Researcher: The target is a TetR/AcrR family transcriptional regulator C-terminal domain-containing protein from Eubacteriales: MEQKKDLTKKLIAESFQSLLEKHPFDKITIRMITDQAGLIRPTFYNHFQDKYDLVEWIFSEDIVSEVDRLLQHGMQQEAIKFLFTGIHKNRKFYAKMLQVSGQNSLEEVLVRRLEELFRREITEKGIKDIPQNRVLNVTYVSRYYALGLATSIEAWLAGGDNEVSVDELTEAYEFLITHSIYDIINEGV

The starting design is an 88-residue minibinder: SSSEEEFEALFQKGLRFVFRLARRANEEFKRRSSRLTKEEKKRFLIDSALDISAEVEERFGGNPILVLLLLGAVANYFLMLLIQVDAS

Predicted complex (target, then binder):
């Protein structure tokens, strides 16, 4: 029963992404999106509040939903690889959308959605025997890792095509989150 | 609570500040990079990270937890750019 609504959302998203190839984000109007999709403006607003809501939906459909599902099955390594693979598959869209600043921008959505994923992982696995320290709460730890991953993604996209592969980035990220700086530092380095 | 809402607002402000400055630095880097040696590229990125870190401390220094988060983000962003320079 939701299949027709999903199709309409997909048509809107495809139209928007097509327009984004030719126009700056700020210059794309709802009318341009609906005209190209063969829809009317009220149809857009039945599904999305604005263009930012549309962008968040695209990110959720393409990436976050499956990452979340993989994490729920304990498949952390696969989830991380799927995240980077998904962003790479639609690299032009994400690179362009991460250049847009402001409230509800993709950069803020990325940080928020990653924080939610880390928070859920931490909450489900419980708090380990960490030092009694009011800074080391679920919120701080979740944000710390979310910011680390979000900035890695933004810098990776900013660095140009094919300079760091998905496999290299996945391996680098896995190494950095499983080792402390003291584990990494070698007297000879 | 209103203190949570205040921190959330400040966090979002800090996030936008860091991403804006990092993005601006990277745009300047890209504009110059064809004329730079590998070592000059690394120096530019390190100096950018230090300059942005100083601005974070100046702007947000009244909240040490927020500063810690934002400085981590700056460091990670430029580390990833440095890795890409080494791979090129």
């Amino acid at each position: 029963m939701e299949q027709k609504k999903d199709l309409t959302k997909k048509l809107i998203a495809e139209s928007f992404q097509s327009l984004l190839e030719k126009h700056p984000f700020d210059k794309i109007t709802i009318r341009m999106i609906t005209d190209q999709a063969g829809l009317i403006r009220p149809t857009f607003y039945n599904h999305f509040q604005d263009k930012y809501d549309l962008v968040e939906w695209i990110f959720s459909e393409d990436i976050v939903s499956e990452v979340d599902r993989l994490l729920q099955h304990g498949m952390q390594q696969e989830a991380i690889k799927f995240l980077f693979t998904g962003i790479h598959k639609n690299r032009k869209f994400y690179a362009k959308m991460l250049q847009v600043s402001g409230q509800n921008s993709l950069e803020e959505v990325l940080v928020r959605r990653l924080e939610e994923l880390f928070r859920r992982e931490i909450t489900e696995k419980g708090i380990k025997d960490i030092p009694q320290n009011r800074v080391l709460n679920v919120t701080y730890v979740s944000r710390y890792y979310a910011l680390g991953l979000a900035t890695s993604i933004e810098a990776w996209l900013a660095g140009g095509d094919n300079e760091v592969s998905v496999d290299e980035l996945t391996e680098a990220y896995e190494f950095l989150i499983t080792h402390s700086i003291y584990d990494i530092i070698n007297e000879g380095v | 609570s209103s203190s949570e809402e205040e921190f959330e607002a400040l966090f979002q402000k800090g996030l936008r500040f860091v991403f804006r400055l990092a993005r601006r630095a990277n745009e300047e880097f890209k504009r110059r990079s064809s004329r730079l040696t590998k070592e000059e590229k690394k120096r530019f990125l390190i100096d950018s990270a230090l300059d942005i870190s100083a601005e974070v401390e100046e702007r947000f220094g009244g909240n040490p937890i927020l500063v810690l988060l934002l400085l981590g983000a700056v460091a990670n962003y430029f580390l990833m750019l440095l890795i890409q320079v080494d791979a090129s």

Where do they meet?

Modeller: Binder helices 1 and 3 lie against a mostly helical site. Helix 1 faces the target's charged Glu107, Glu108 and Arg143 and nonpolar Val111, while helix 3 runs along target residues from Tyr140 to Trp156. All structures and binding effects here are inferred by computation, not observed.

Researcher: What does Ser88→Gly do for the binder?

Modeller: Predicted binding is about the same. Either residue at the binder's tail only grazes target Glu163, so the substitution is not kept.

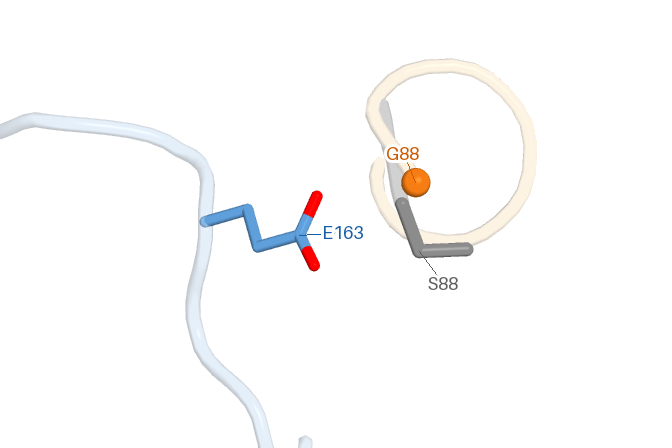
Ser88→Gly beside Glu163, with the old side chain gray, the new orange and target residues blue. In every panel, a dashed line is a polar contact in that particular model; the text counts only contacts that most of the models share.

Researcher: And Phe11→Leu?

Modeller: This variant is predicted to bind more weakly. On helix 1, Phe11 rests against target Val111, Arg143 and Leu147. Leucine may fill that space less well, but the variant cannot be placed reliably.

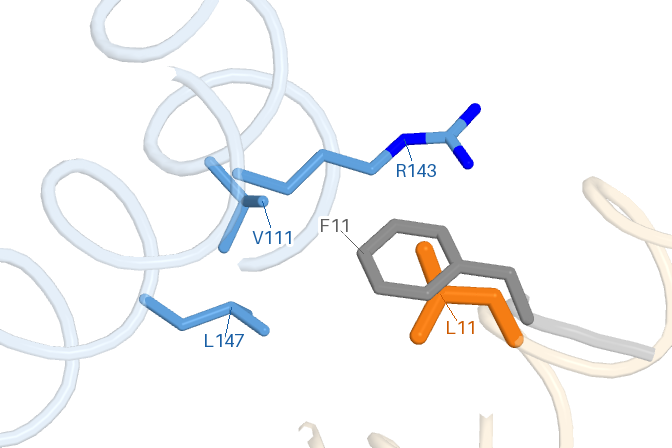
Phe11→Leu with target Val111, Arg143 and Leu147.

Researcher: What about Leu15→Lys?

Modeller: It is predicted to bind more tightly and becomes the parent sequence, the basis for further substitutions. Leucine on helix 1 lay against target Glu108 and Val111. Lysine forms a salt bridge to Glu108 while touching Val111 and Leu147, so its charged tip and hydrocarbon stem probably suit this mixed surface. Nearby packing shifts, and the backbone of binder Ala73 gains a hydrogen bond to target Thr151.

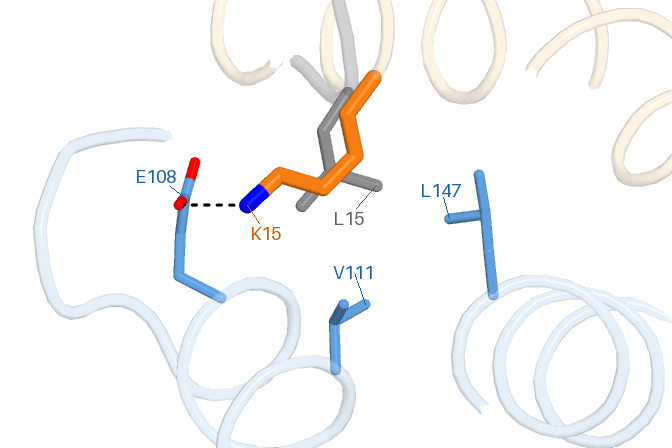
Leu15→Lys with target Glu108, Val111 and Leu147.

Researcher: How does Asn76→Ser fare?

Modeller: Tighter binding is predicted, so serine stays. Both residues sit on helix 3 against target Gly148, and binder Leu68 gains contact with target Tyr140. A smaller side chain may let the helices fit together more easily.

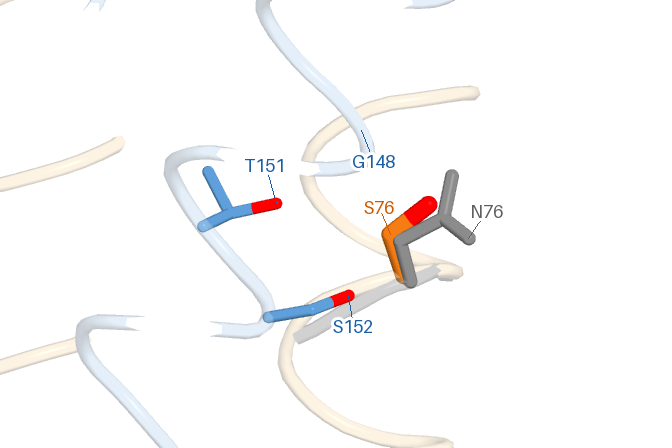
Asn76→Ser with target Gly148, Thr151 and Ser152.

Researcher: Phe19→Ile together with Gln84→Trp?

Modeller: The pair is predicted to bind far more weakly. Phe19, on helix 1, covered target Glu107, Val111, Ala150, Thr151 and Glu154, while Gln84, on helix 3, hydrogen-bonded to the target's Ala155 backbone. The new arrangement is uncertain, and this variant cannot apportion the loss.

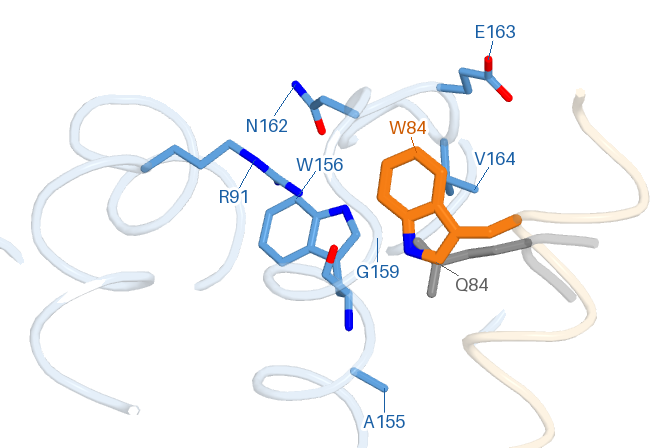
Gln84→Trp with target residues including Ala155, Trp156 and Val164.

Researcher: What happens with Gln84→Glu?

Modeller: It is predicted to bind more weakly. Glutamate touches target Gly159 but loses the Ala155 bond, plausibly because it cannot donate a hydrogen bond to a backbone carbonyl. Binder Leu68 also loses its packing against target Tyr140.

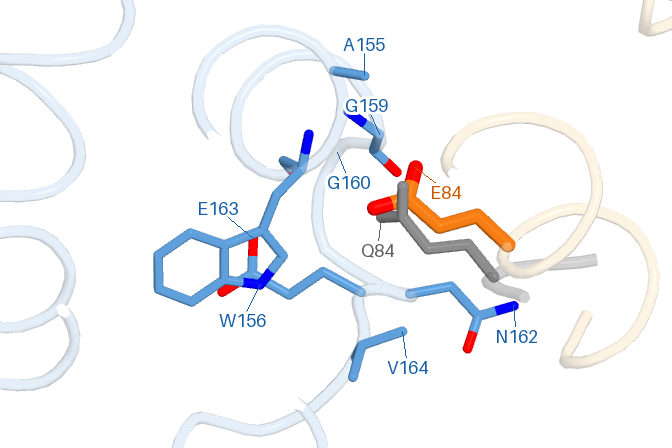
Gln84→Glu with target residues including Ala155, Gly159 and Glu163.

Researcher: And Phe19→Asn?

Modeller: Weaker binding is predicted. The ring's broad packing gives way to a hydrogen bond with target Glu107, and binder Lys15 loses its salt bridge. The polar bond apparently cannot compensate.

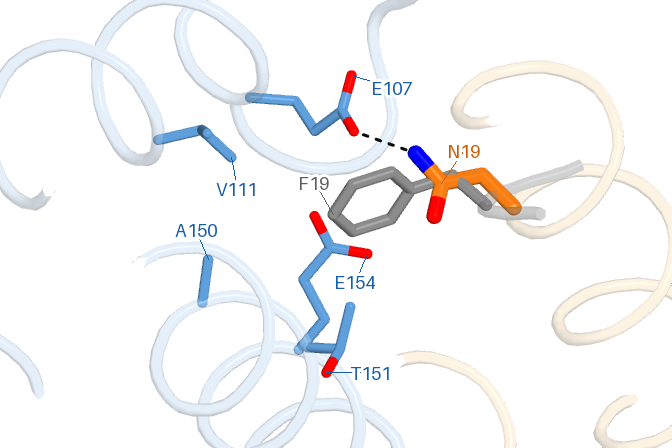
Phe19→Asn with target Glu107, Val111, Ala150, Thr151 and Glu154.

Researcher: What does Ser76→Asp do?

Modeller: The variant is predicted to bind more weakly. Both residues touch target Gly148, so the contacts don't explain it. Confining a charge between helices may be costly.

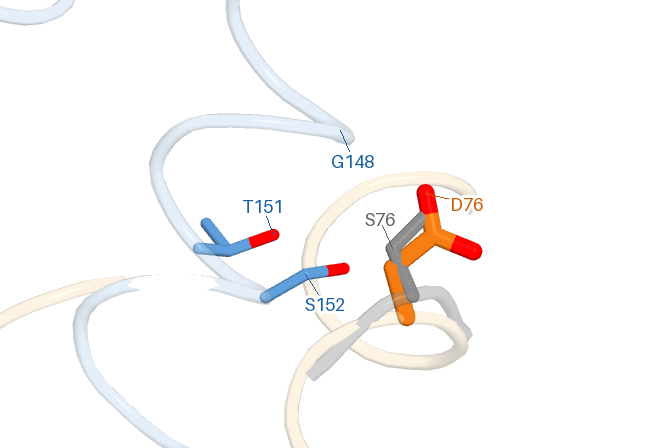
Ser76→Asp with target Gly148, Thr151 and Ser152.

Researcher: How about Arg23→Lys?

Modeller: This one is predicted to bind more tightly and becomes the parent sequence. On helix 1, lysine retains arginine's hydrogen bond to the target's Leu98 backbone and its salt bridge to Glu107. The bridge to target Glu154 goes, as does binder Leu68's packing, leaving the gain unexplained.

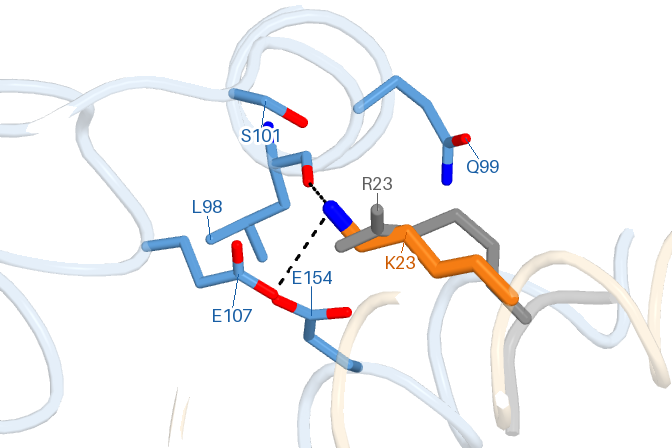
Arg23→Lys with target residues including Leu98, Glu107 and Glu154.

Researcher: And Gln84→Trp alone?

Modeller: It is predicted to bind more weakly. Tryptophan keeps the bond to target Ala155, adds another to the Trp156 backbone, and spreads over Trp156, Gly159, Asn162, Glu163 and Val164. Those added contacts don't account for the result, a warning against equating more contact with improvement.

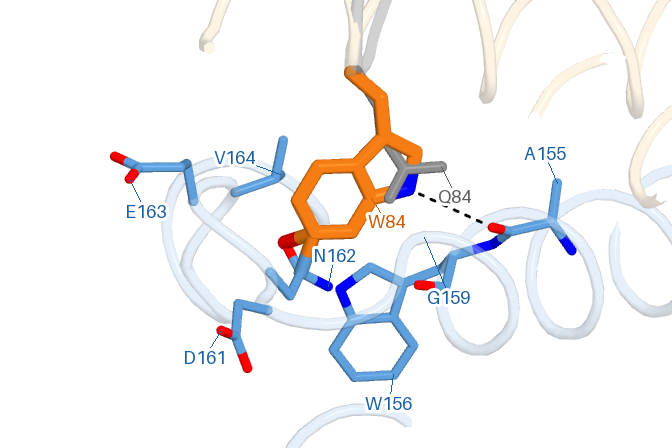
Gln84→Trp with target residues including Ala155, Trp156 and Gly159.

Researcher: What about Leu68→Ile?

Modeller: Predicted binding hardly changes, and leucine stays. Either side chain on helix 3 merely brushes target Tyr140.

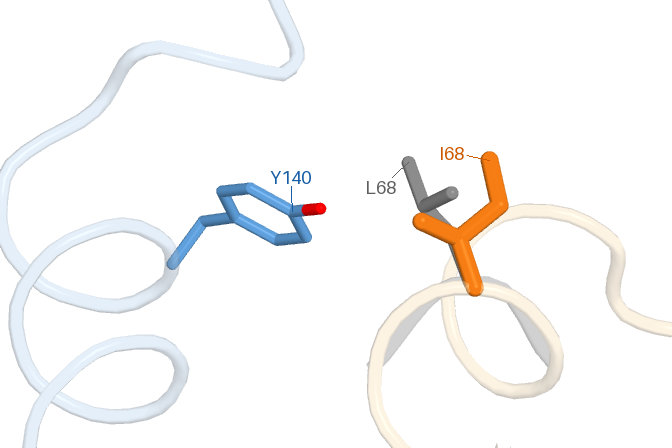
Leu68→Ile with target Tyr140.

Researcher: Phe7→Leu together with Glu8→Asp?

Modeller: The variant is predicted to bind more tightly, and both helix 1 substitutions are kept. Phe7 only skimmed target Arg143, and Leu7 has no lasting target contact. Asp8 preserves glutamate's salt bridge to Arg143 with a shorter side chain. Either substitution, or both, could be responsible.

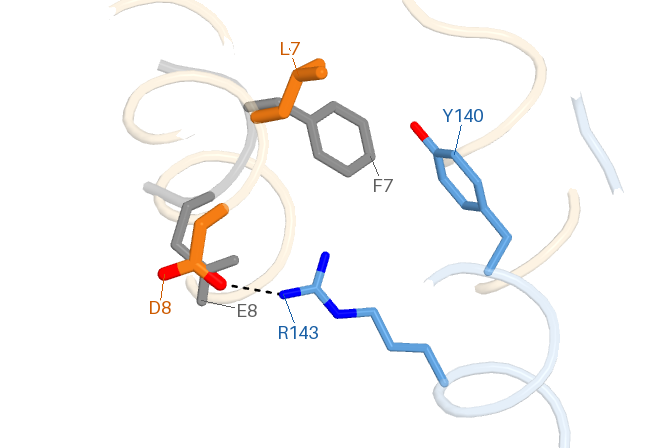
Phe7→Leu and Glu8→Asp with target Tyr140 and Arg143.

Researcher: How do Lys15→Arg and Lys23→Arg fare together?

Modeller: The variant is predicted to bind more weakly, so both lysines remain. The arginines keep the existing contacts, with Arg15 adding a salt bridge to target Glu107 and Arg23 one to Glu154. These don't explain the loss, though it agrees with the earlier preference for Lys23.

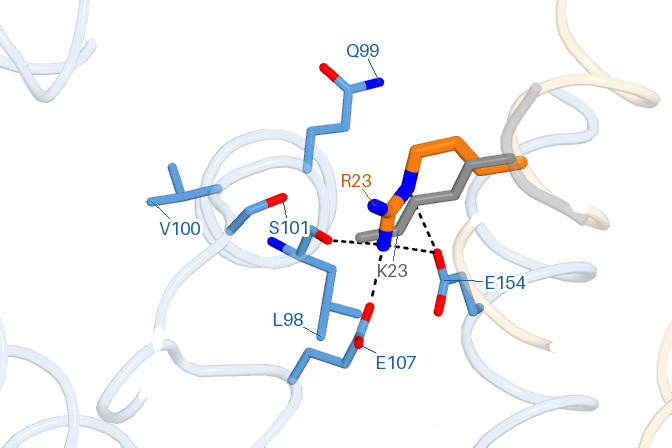
Lys23→Arg with target residues including Leu98, Glu107 and Glu154.

Researcher: And Leu69→Ile?

Modeller: Tighter binding is predicted, and isoleucine joins the parent sequence. Both residues on helix 3 meet target Tyr140, Arg143 and Tyr144. Meanwhile, target Leu147 trades contact with binder Phe11 for Phe19, so the different branching may subtly reseat the binder.

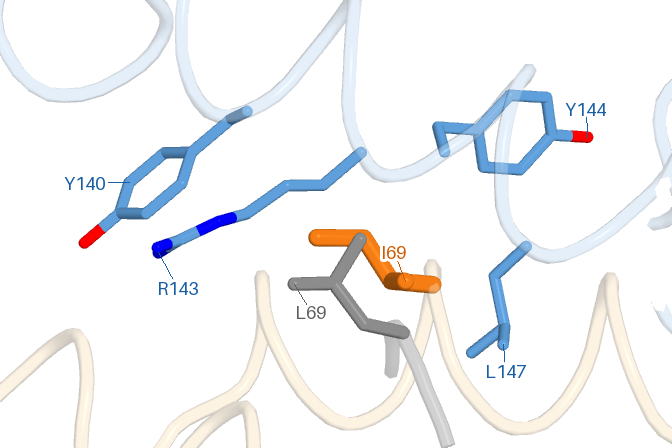
Leu69→Ile with target Tyr140, Arg143, Tyr144 and Leu147.

Researcher: What about Asp8→Trp with Phe11→Leu?

Modeller: This variant is predicted to bind far more weakly. Asp8 paired with target Arg143 while Phe11 leaned against it, and no dependable structure emerges without them. Losing the salt bridge may compound the penalty seen with Leu11 alone.

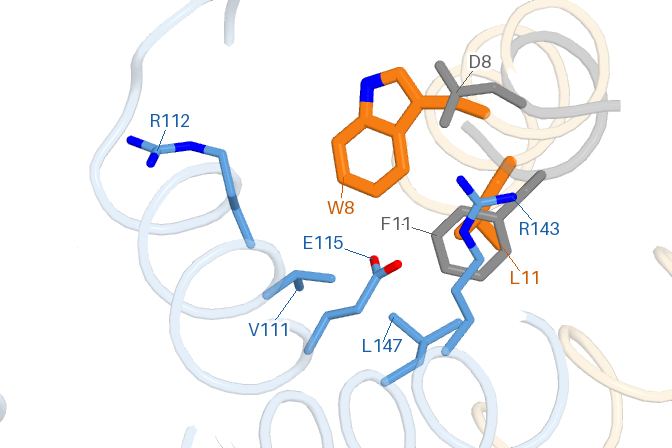
Asp8→Trp and Phe11→Leu with target residues including Val111, Arg143 and Leu147.

Researcher: Which design comes out best overall?

Modeller: The one carrying Phe7→Leu, Glu8→Asp, Leu15→Lys, Arg23→Lys, Leu69→Ile and Asn76→Ser. Its interface is confidently modelled, and it is predicted to bind far more tightly than the start: SSSEEELDALFQKGKRFVFRLAKRANEEFKRRSSRLTKEEKKRFLIDSALDISAEVEERFGGNPILVLILLGAVASYFLMLLIQVDAS

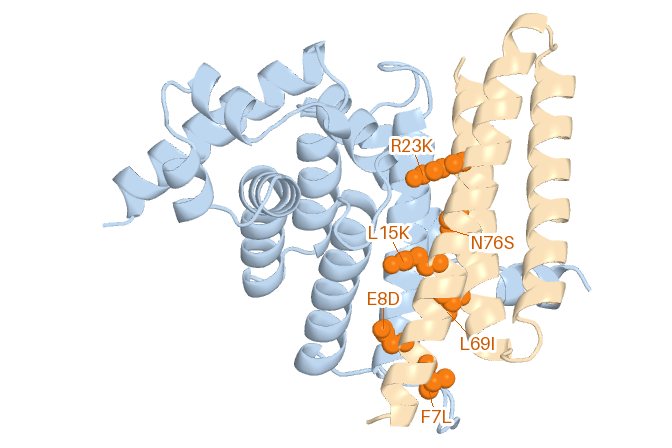
The final complex, with the target pale blue, the binder pale orange and side chains that differ from the start as orange spheres.

Researcher: What does this target want from a binder?

Modeller: On helix 1, the predictions favor complementary charges around aromatic packing. An acidic residue at binder position 8 pairs with target Arg143, and binder Lys15 and Arg16 pair with target Glu108. Binder Lys23 reaches target Glu107 and, in the final model, Glu154 too. Phenylalanine is preferred at positions 11 and 19.

On helix 3, they favor isoleucine at 69 against the target's tyrosines, small neutral serine at 76 against Gly148, and glutamine at 84 bonding to the Ala155 backbone. Binder Ile65, Ala73, Tyr77, Met80 and Leu81 add packing, though alternatives there are untested.

The predictions argue against shrinking the side chains at 11 or 19, placing acids at 76 or 84, and pursuing extra contacts through tryptophan at 84 or paired arginines at 15 and 23.